Mutating a minibinder against an NAD-dependent epimerase/dehydratase

The surface this binder covers is built from helices, strands and loops, with greasy side chains lying among charged ones and exposed backbone. It belongs to an NAD-dependent epimerase/dehydratase domain-containing protein from Alphaproteobacteria, and the binder is a helical protein of 74 residues. All structures and binding outcomes here are computed, and none has been measured.

Target sequence: MKTILVTGGAGFIGAHLARRLLETGREVVVLDDLSSGKRDNVPKAATFINGSILDKEVVRGALSGVDACIHLAAVASVEKCNRELTHSHAINITGFLNLVEEIAKSGTKRTVVYASSAAVYGASQNLPLSEEGKCVPLSPYGADKLSCELHARAAYEVYGLSTTGLRFFNVFGPGQDPQSPYSGVITKFAQRLGNNEDIVIYGDGMQTRDFVYVADVVEALIRSAERIPDGARILNVCSGVETSINELARIMIEETRSQCAISYVDGLLGEVRRSQGCTQALQAELDHRCRTDLRAGLAQLLTQGRQ

Starting binder: RRLTLEEKLDIMADYAQYMDGFGDGPSARTMREFYRRVLRGPDEDEEDEDEFFREYVRREYGSDEEFRDFRRRR

Co-folded model of the target and the binder:
Amino acid sequence: MKTILVTGGAGFIGAHLARRLLETGREVVVLDDLSSGKRDNVPKAATFINGSILDKEVVRGALSGVDACIHLAAVASVEKCNRELTHSHAINITGFLNLVEEIAKSGTKRTVVYASSAAVYGASQNLPLSEEGKCVPLSPYGADKLSCELHARAAYEVYGLSTTGLRFFNVFGPGQDPQSPYSGVITKFAQRLGNNEDIVIYGDGMQTRDFVYVADVVEALIRSAERIPDGARILNVCSGVETSINELARIMIEETRSQCAISYVDGLLGEVRRSQGCTQALQAELDHRCRTDLRAGLAQLLTQGRQ
Amino acid sequence: RRLTLEEKLDIMADYAQYMDGFGDGPSARTMREFYRRVLRGPDEDEEDEDEFFREYVRREYGSDEEFRDFRRRR
């Protein structure tokens, strides 16, 4: 593969991906409407197209001369999808379908790698969560991502289009926007520690997540685009390690050498009590494991991982 | 000390953003239970809870007027 289209390439994951692709000698086209992404995140060596994946003419132009598409553009906040239901639906589902339709109509053999989410699993407690397991999403965001997976399967059956959907667990790393109210929990904790404020935990801190470092996610994206399946492949992208919020907070306090404490506010935990992904399919299909341990990844983020 | 309506709304918004930070936007049931445990005053009942959530939706999800203006510009 020589030329890669990255939709959402001005966002957190997309910026890391675009840089890595350029470093490995690929040409990169970024399509982003800058609704949440930032122009400064796009490497100067990349071709930048400011446009919406809802505009079919823009999508067709962005695909010109492209060997593969890595589709990251989405409304990626569960909370924002709840608030802006029909707008988020259009971006998350119709936007994906515009890419699929243009590739299928072109007659040119290309592959699509797209971002799905662990949100498709809903509140399942059959840990570790297997790609073979049930998907009962509890949010519009999760429903949107599962719909993309179903349409990708249909696109294979009807058009012969091979795809890979990557179910991202809780991705973290340098470059998450600290000013966004929709940034990850790690960014929120880092911001409080930077302000010499206690970390606030709602509930008892025993809920868990599977945190996966952004560089490992980028490697999974690239390998998916290089190792094209015969079918509509679905893979978890996860560390396989279950981490409590209490443990996360302790590690972050230690890594920053903070005197701040943890402050607890009484309340219920959310519907997703525990999260841990099965890593076997990713290893089998891509010869890849997301091996960056949480403390090492946090050290990069907290010490300005630019270096 | 009694929280003002504005203070309760701010706390609920912070809680919702906290949960979103885990990829787990809270369900209506979870948000109402949080209200009952953390925000509800001793003299408040189901009618006060319903009024709180109507105001929360209005404040956080925008007004019908903002939504209509967005559509007109299209």

Each variant is made from the baseline, the best design so far, and compared with it.

Does S27A strengthen the binder's hold on the target? No, predicted binding gets much weaker. Binder Ser27 sits in a loop and only grazes target Glu271, yet the alanine variant has no reliable placement. That slight contact does not explain so large a loss.

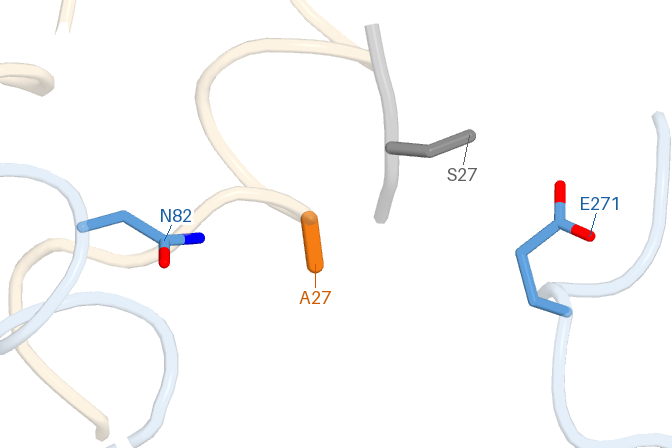
S27A laid onto the baseline pose near target Asn82 and Glu271, with the old side chain gray, the new one orange and target residues blue. In every panel, a dashed line is a polar contact in that particular model; a bond that most other predictions lack is treated as absent in the text.

How does D20N compare with the baseline? It is predicted to bind far more weakly. Asp20, in the binder's first helix, hydrogen-bonds to target Ser77 and the backbone of Val78 and Glu79. Asparagine leaves the pose uncertain despite its similar size, suggesting that this site prefers a carboxylate, with two oxygens to accept hydrogen bonds.

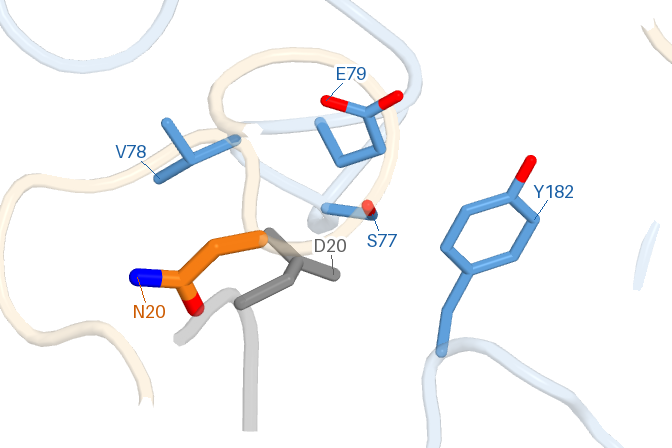
D20N laid onto the baseline pose, with target Ser77, Val78 and Glu79.

Is Y18F with D24P one to keep or cut? Cut it, as predicted binding worsens. Binder Tyr18, in the first helix, rests against target Phe189, Ile201 and Tyr202, while binder Asp24, in the following loop, forms a salt bridge with target Arg209. The pair removes a hydroxyl and a charge and leaves no dependable pose, but neither mutation can be blamed alone.

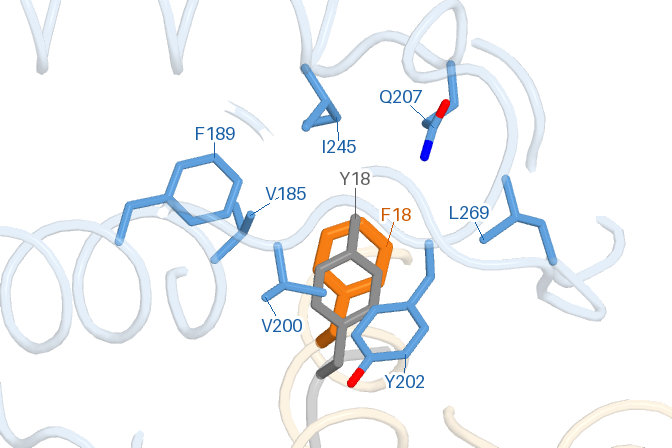
Y18F among target Val185, Phe189, Tyr202 and Ile245.

If only improvements are worth keeping, does D24Y with V38N qualify? It doesn't, since predicted binding is about flat. Binder Tyr24 replaces the salt bridge to target Arg209 with a hydrogen bond and packing, and retains the contacts with Gly270 and Val272. In the second helix, binder Asn38 hydrogen-bonds to the backbone of target Asp266, a residue the valine leaned against. These exchanges may roughly balance.

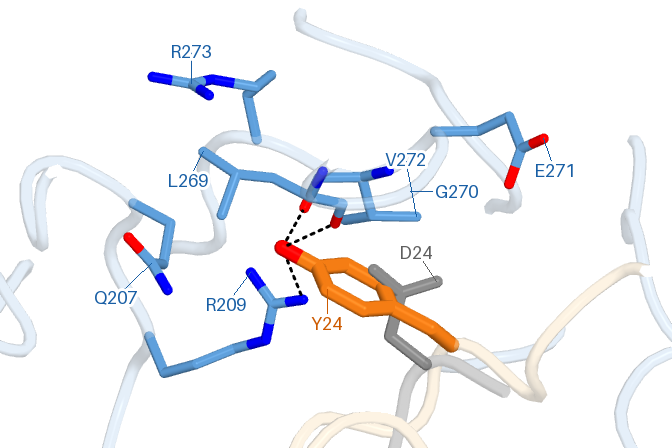
D24Y beside target Arg209, Gly270 and Val272.

Do F22E and F34V together tighten the hold? No, modelled binding stays roughly where it was. Binder Phe22, at the end of the first helix, lies against target Val185, Arg209 and Ile245, and binder Phe34, in the second, against Tyr202 and Gly267. The glutamate only brushes the target and the valine makes no lasting contact. The binder also sits differently, so the tie says little about either residue in the original pose.

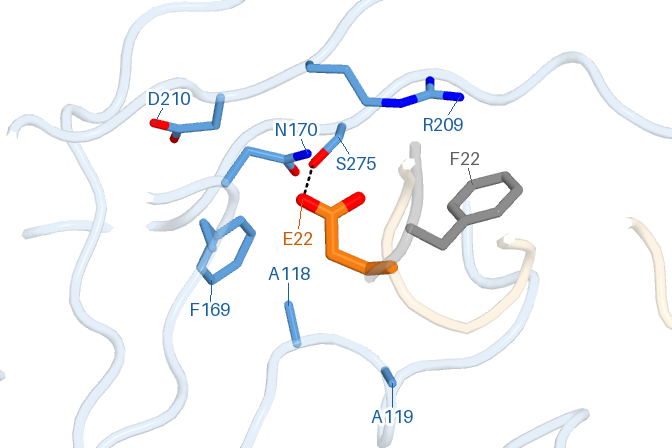
F22E with the old binder laid onto the new pose, near target Phe169, Asn170 and Arg209.

How does F22Q alone fare against the baseline? It is expected to bind more weakly. A polar amide replaces the ring that covered target Val185 and Ile245, and no clear pose emerges. In the original pose, this spot probably favors a nonpolar side chain.

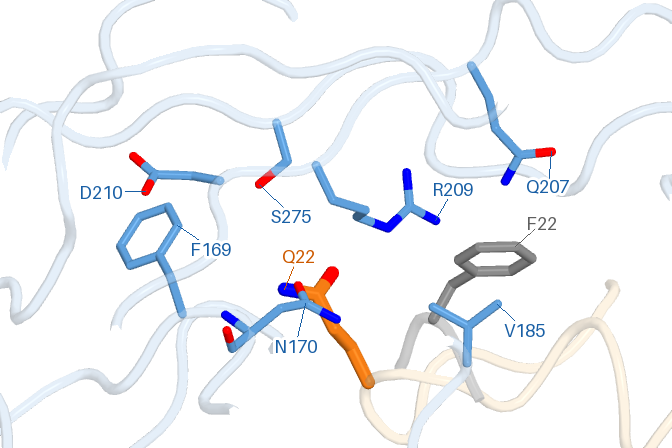
F22Q laid onto the baseline pose, with target Asn170, Val185 and Arg209.

What is the call on Y18V? Cut it, because computed binding worsens. The variant cannot be placed with confidence. Valine is hydrophobic but short, and probably cannot span target Phe189, Ile201 and Tyr202 as the binder's tyrosine does.

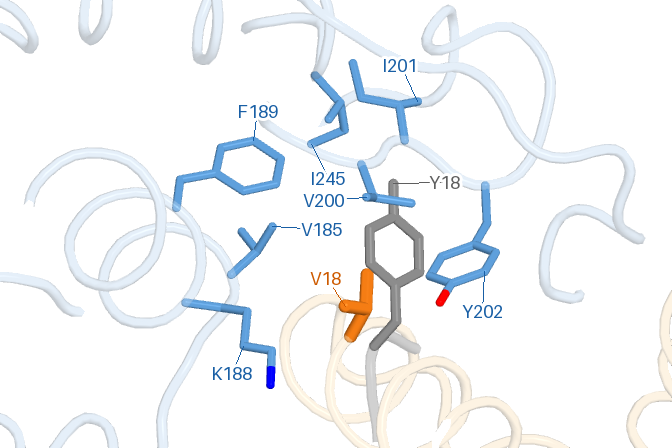
Y18V among target Phe189, Ile201 and Tyr202.

Does D14I with F22W earn a place as an improvement? It doesn't, as predicted binding falls sharply. Isoleucine cannot make the hydrogen bond from Asp14, in the binder's first helix, to target Tyr202, and tryptophan may be too bulky for the space by target Val185. The pose is unresolved, and either mutation could be responsible.

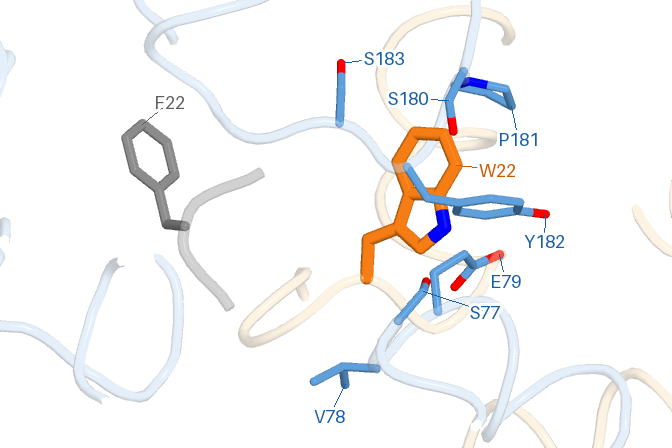
F22W laid onto the baseline pose, with target Ser77, Glu79, Pro181 and Tyr182.

Does Y18K with F22L strengthen the grip? No, binding is predicted to be much weaker. Lysine brings a flexible, charged chain to the largely nonpolar patch under binder Tyr18, while leucine keeps binder position 22 greasy but smaller. There is no trustworthy pose, and this variant cannot separate the two effects.

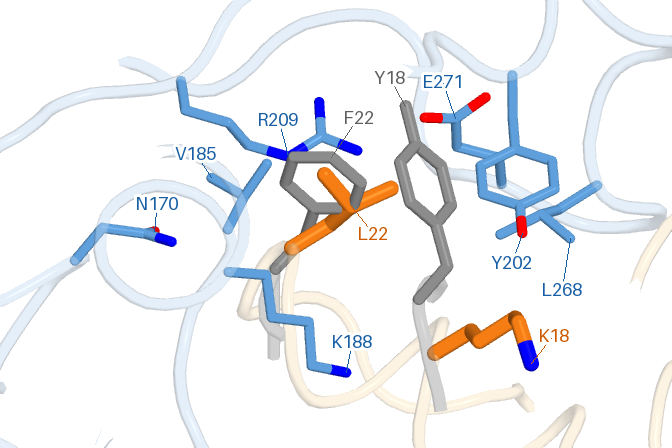
Y18K and F22L near target Val185, Lys188, Tyr202 and Arg209.

How does Y18W with R37E measure up? It is modelled to bind far more weakly than the baseline. Arg37, in the binder's second helix, forms a salt bridge with target Asp266 and touches Leu268. Glutamate could repel that aspartate, and the larger ring at binder position 18 could fit poorly, but without a settled pose both remain guesses.

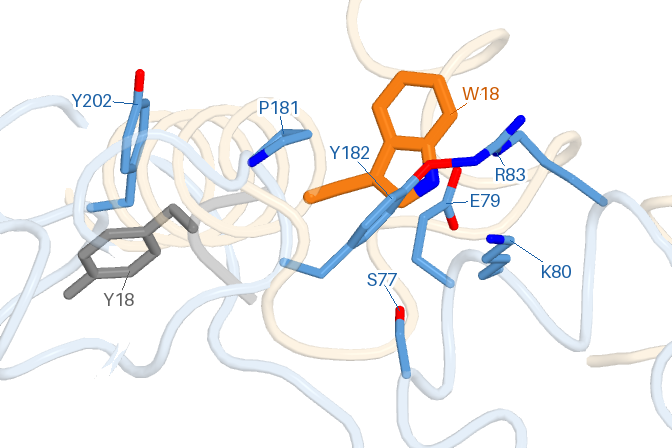
Y18W laid onto the baseline pose, with target Glu79, Arg83, Tyr182 and Tyr202.

Should D14S be kept or cut? Cut it, since predicted binding worsens greatly. Binder Asp14 hydrogen-bonds to target Tyr202, and with serine the binder finds no convincing position. Serine can also form hydrogen bonds, so the aspartate's reach or charge seems to matter.

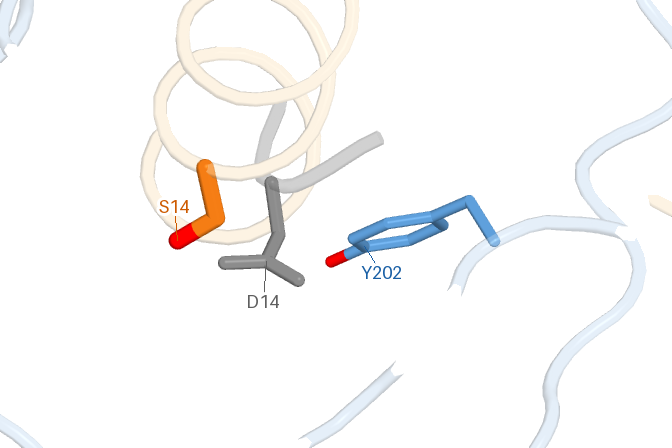
D14S beside target Tyr202.

Does A16V with F22L qualify as an improvement? It does: predicted binding goes up, and this variant becomes the baseline. In the binder's first helix, Ala16 had no consistent contact, whereas Val16 reaches target Glu79. Binder Leu22 preserves the packing against target Val185, Arg209 and Ile245 and adds a hydrogen bond from its backbone to Asn170. Target Glu271 loses its salt bridge with binder Arg29 but gains contacts with binder Asp24 and Ser27. Added packing and a better fit may both help, though neither mutation is tested alone. Leucine is evidently tolerated here, which points to Y18K as the likelier trouble in the earlier pair.

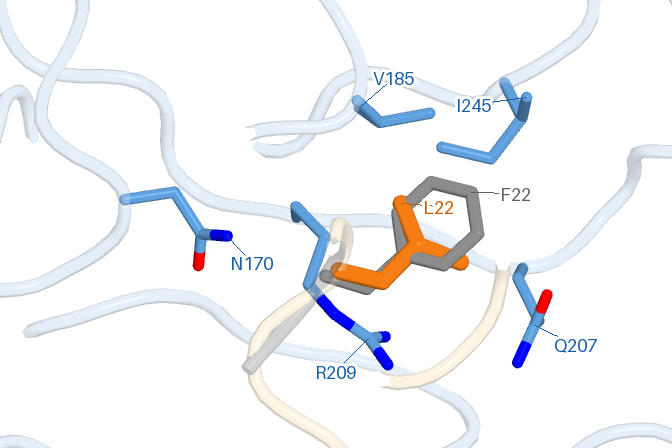
F22L among target Asn170, Val185, Arg209 and Ile245.

Does L22Q strengthen the new baseline's hold? No, computed binding gets far weaker. With glutamine in place of the leucine that lay against target Val185 and Ile245, the pose again becomes unreliable. The two side chains are close in size, so polarity is the likely problem.

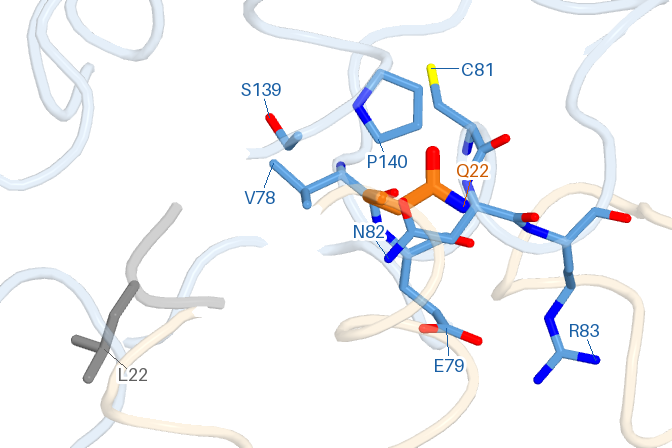
L22Q laid onto the baseline pose, with target Val78, Glu79, Asn82 and Arg83.

How does D69Y compare with the baseline? It is predicted to bind more tightly, and it is carried forward with A16V and F22L. Asp69, in the binder's fourth helix, made no stable contact, but the tyrosine lies against target Asn82 and Arg83. Its broad ring plausibly extends the interface. Elsewhere, binder Asp14 gains a salt bridge to target Lys188 and contacts with Tyr202, while the recently added contacts with target Asn170 and Glu271 disappear, so part of the benefit may be indirect.

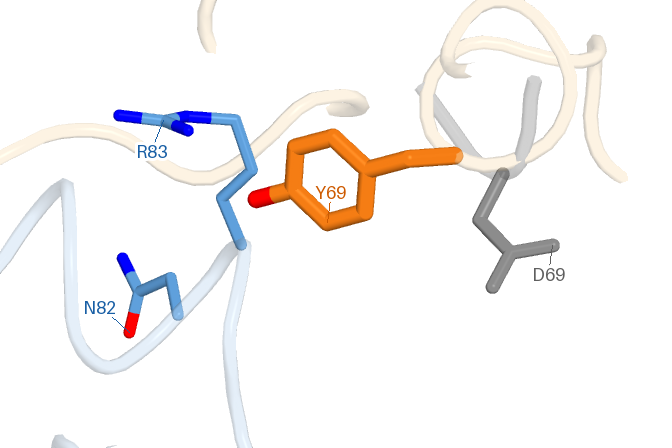
D69Y with the old binder laid onto the new pose, beside target Asn82 and Arg83.

What is the verdict on Y18W with E66L? Cut it, as predicted binding worsens greatly. Binder Trp18 keeps most of the tyrosine's neighbors, exchanging target Lys188 for Ile245. In the fourth helix, binder Leu66 still touches target Arg83 but gives up the salt bridge that Glu66 made. Hydrogen bonds from the binder's backbone to target Tyr202 and Asn82 also go, although other contacts appear. The lost charge pair, the bulkier ring or both could be the cause.

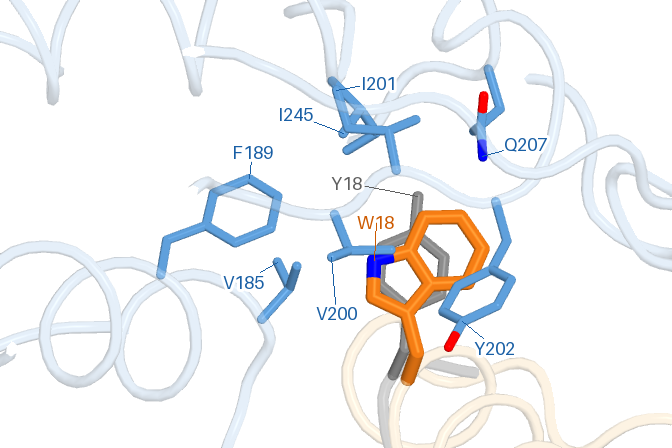
Y18W among target Val185, Phe189, Ile201, Tyr202 and Ile245.

With room only for improvements, does G23V make the grade? It doesn't, because expected binding drops steeply. Binder Gly23 only skims target Val78, and the valine variant has no well-defined pose. Glycine may let this loop turn in a way that a branched residue resists.

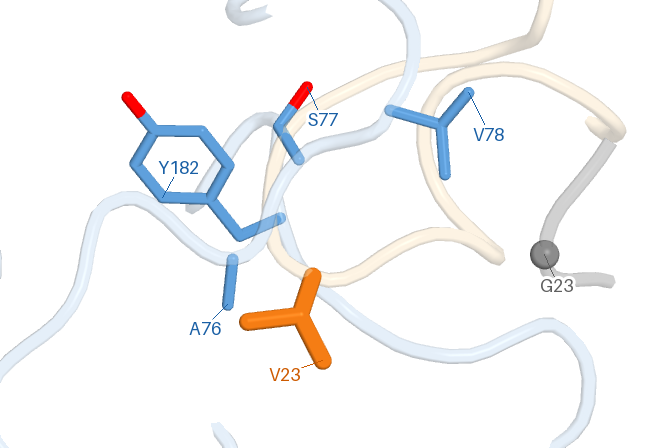
G23V laid onto the baseline pose, with target Ala76, Ser77, Val78 and Tyr182.

Do R37Y and E66Q strengthen the hold? No, predicted binding gets weaker. Binder Arg37 has no persistent contact in this baseline, and tyrosine adds packing against target Gly267. Binder Gln66, however, scarcely reaches target Arg83, and the salt bridge there is lost, as is the one between binder Asp14 and target Lys188. Both variants that neutralize Glu66 do worse, which suggests that its charge helps, though neither isolates it.

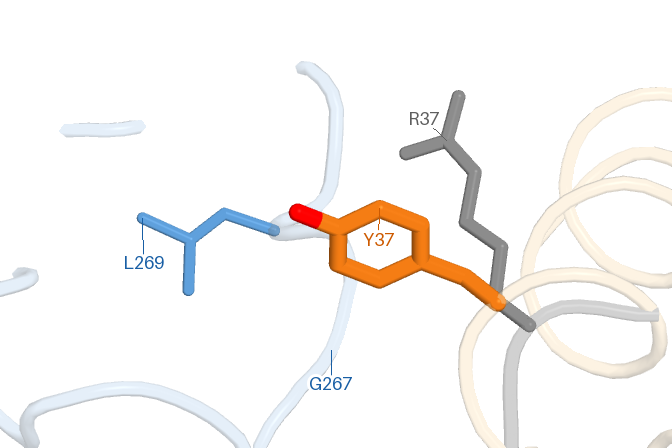
R37Y near target Gly267 and Leu269.

The best design overall carries A16V, F22L and D69Y. Its modelled interface is confident, and it is predicted to bind far better than the starting binder.

Final binder: RRLTLEEKLDIMADYVQYMDGLGDGPSARTMREFYRRVLRGPDEDEEDEDEFFREYVRREYGSDEEFRYFRRRR

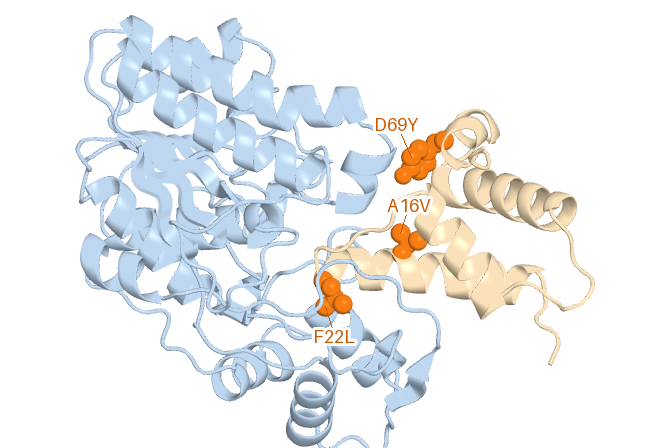
The whole final complex, with the target pale blue, the binder pale orange and the side chains changed by A16V, F22L and D69Y as orange spheres.

The predictions favor a binder whose first helix carries most of the interface. It does best with tyrosine at 18 against target Phe189, Ile201 and Tyr202, and with a nonpolar residue at 22 against target Val185 and Ile245, preferably leucine paired with valine at 16. Aspartates are favored at binder position 14, facing target Lys188 and Tyr202, and at 20, facing target Ser77 and the neighboring backbone. The binder's fourth helix adds a patch around target Arg83, where tyrosine at 69 helps and glutamate at 66 probably does too.

The predictions argue against serine at binder position 14, valine at 18, asparagine at 20 and glutamine at 22. Other replacements for Tyr18 also fare poorly, though each comes with a second mutation. In the binder's loop they favor keeping Gly23 and Ser27, where even a small substitution is costly despite how little these residues touch the target.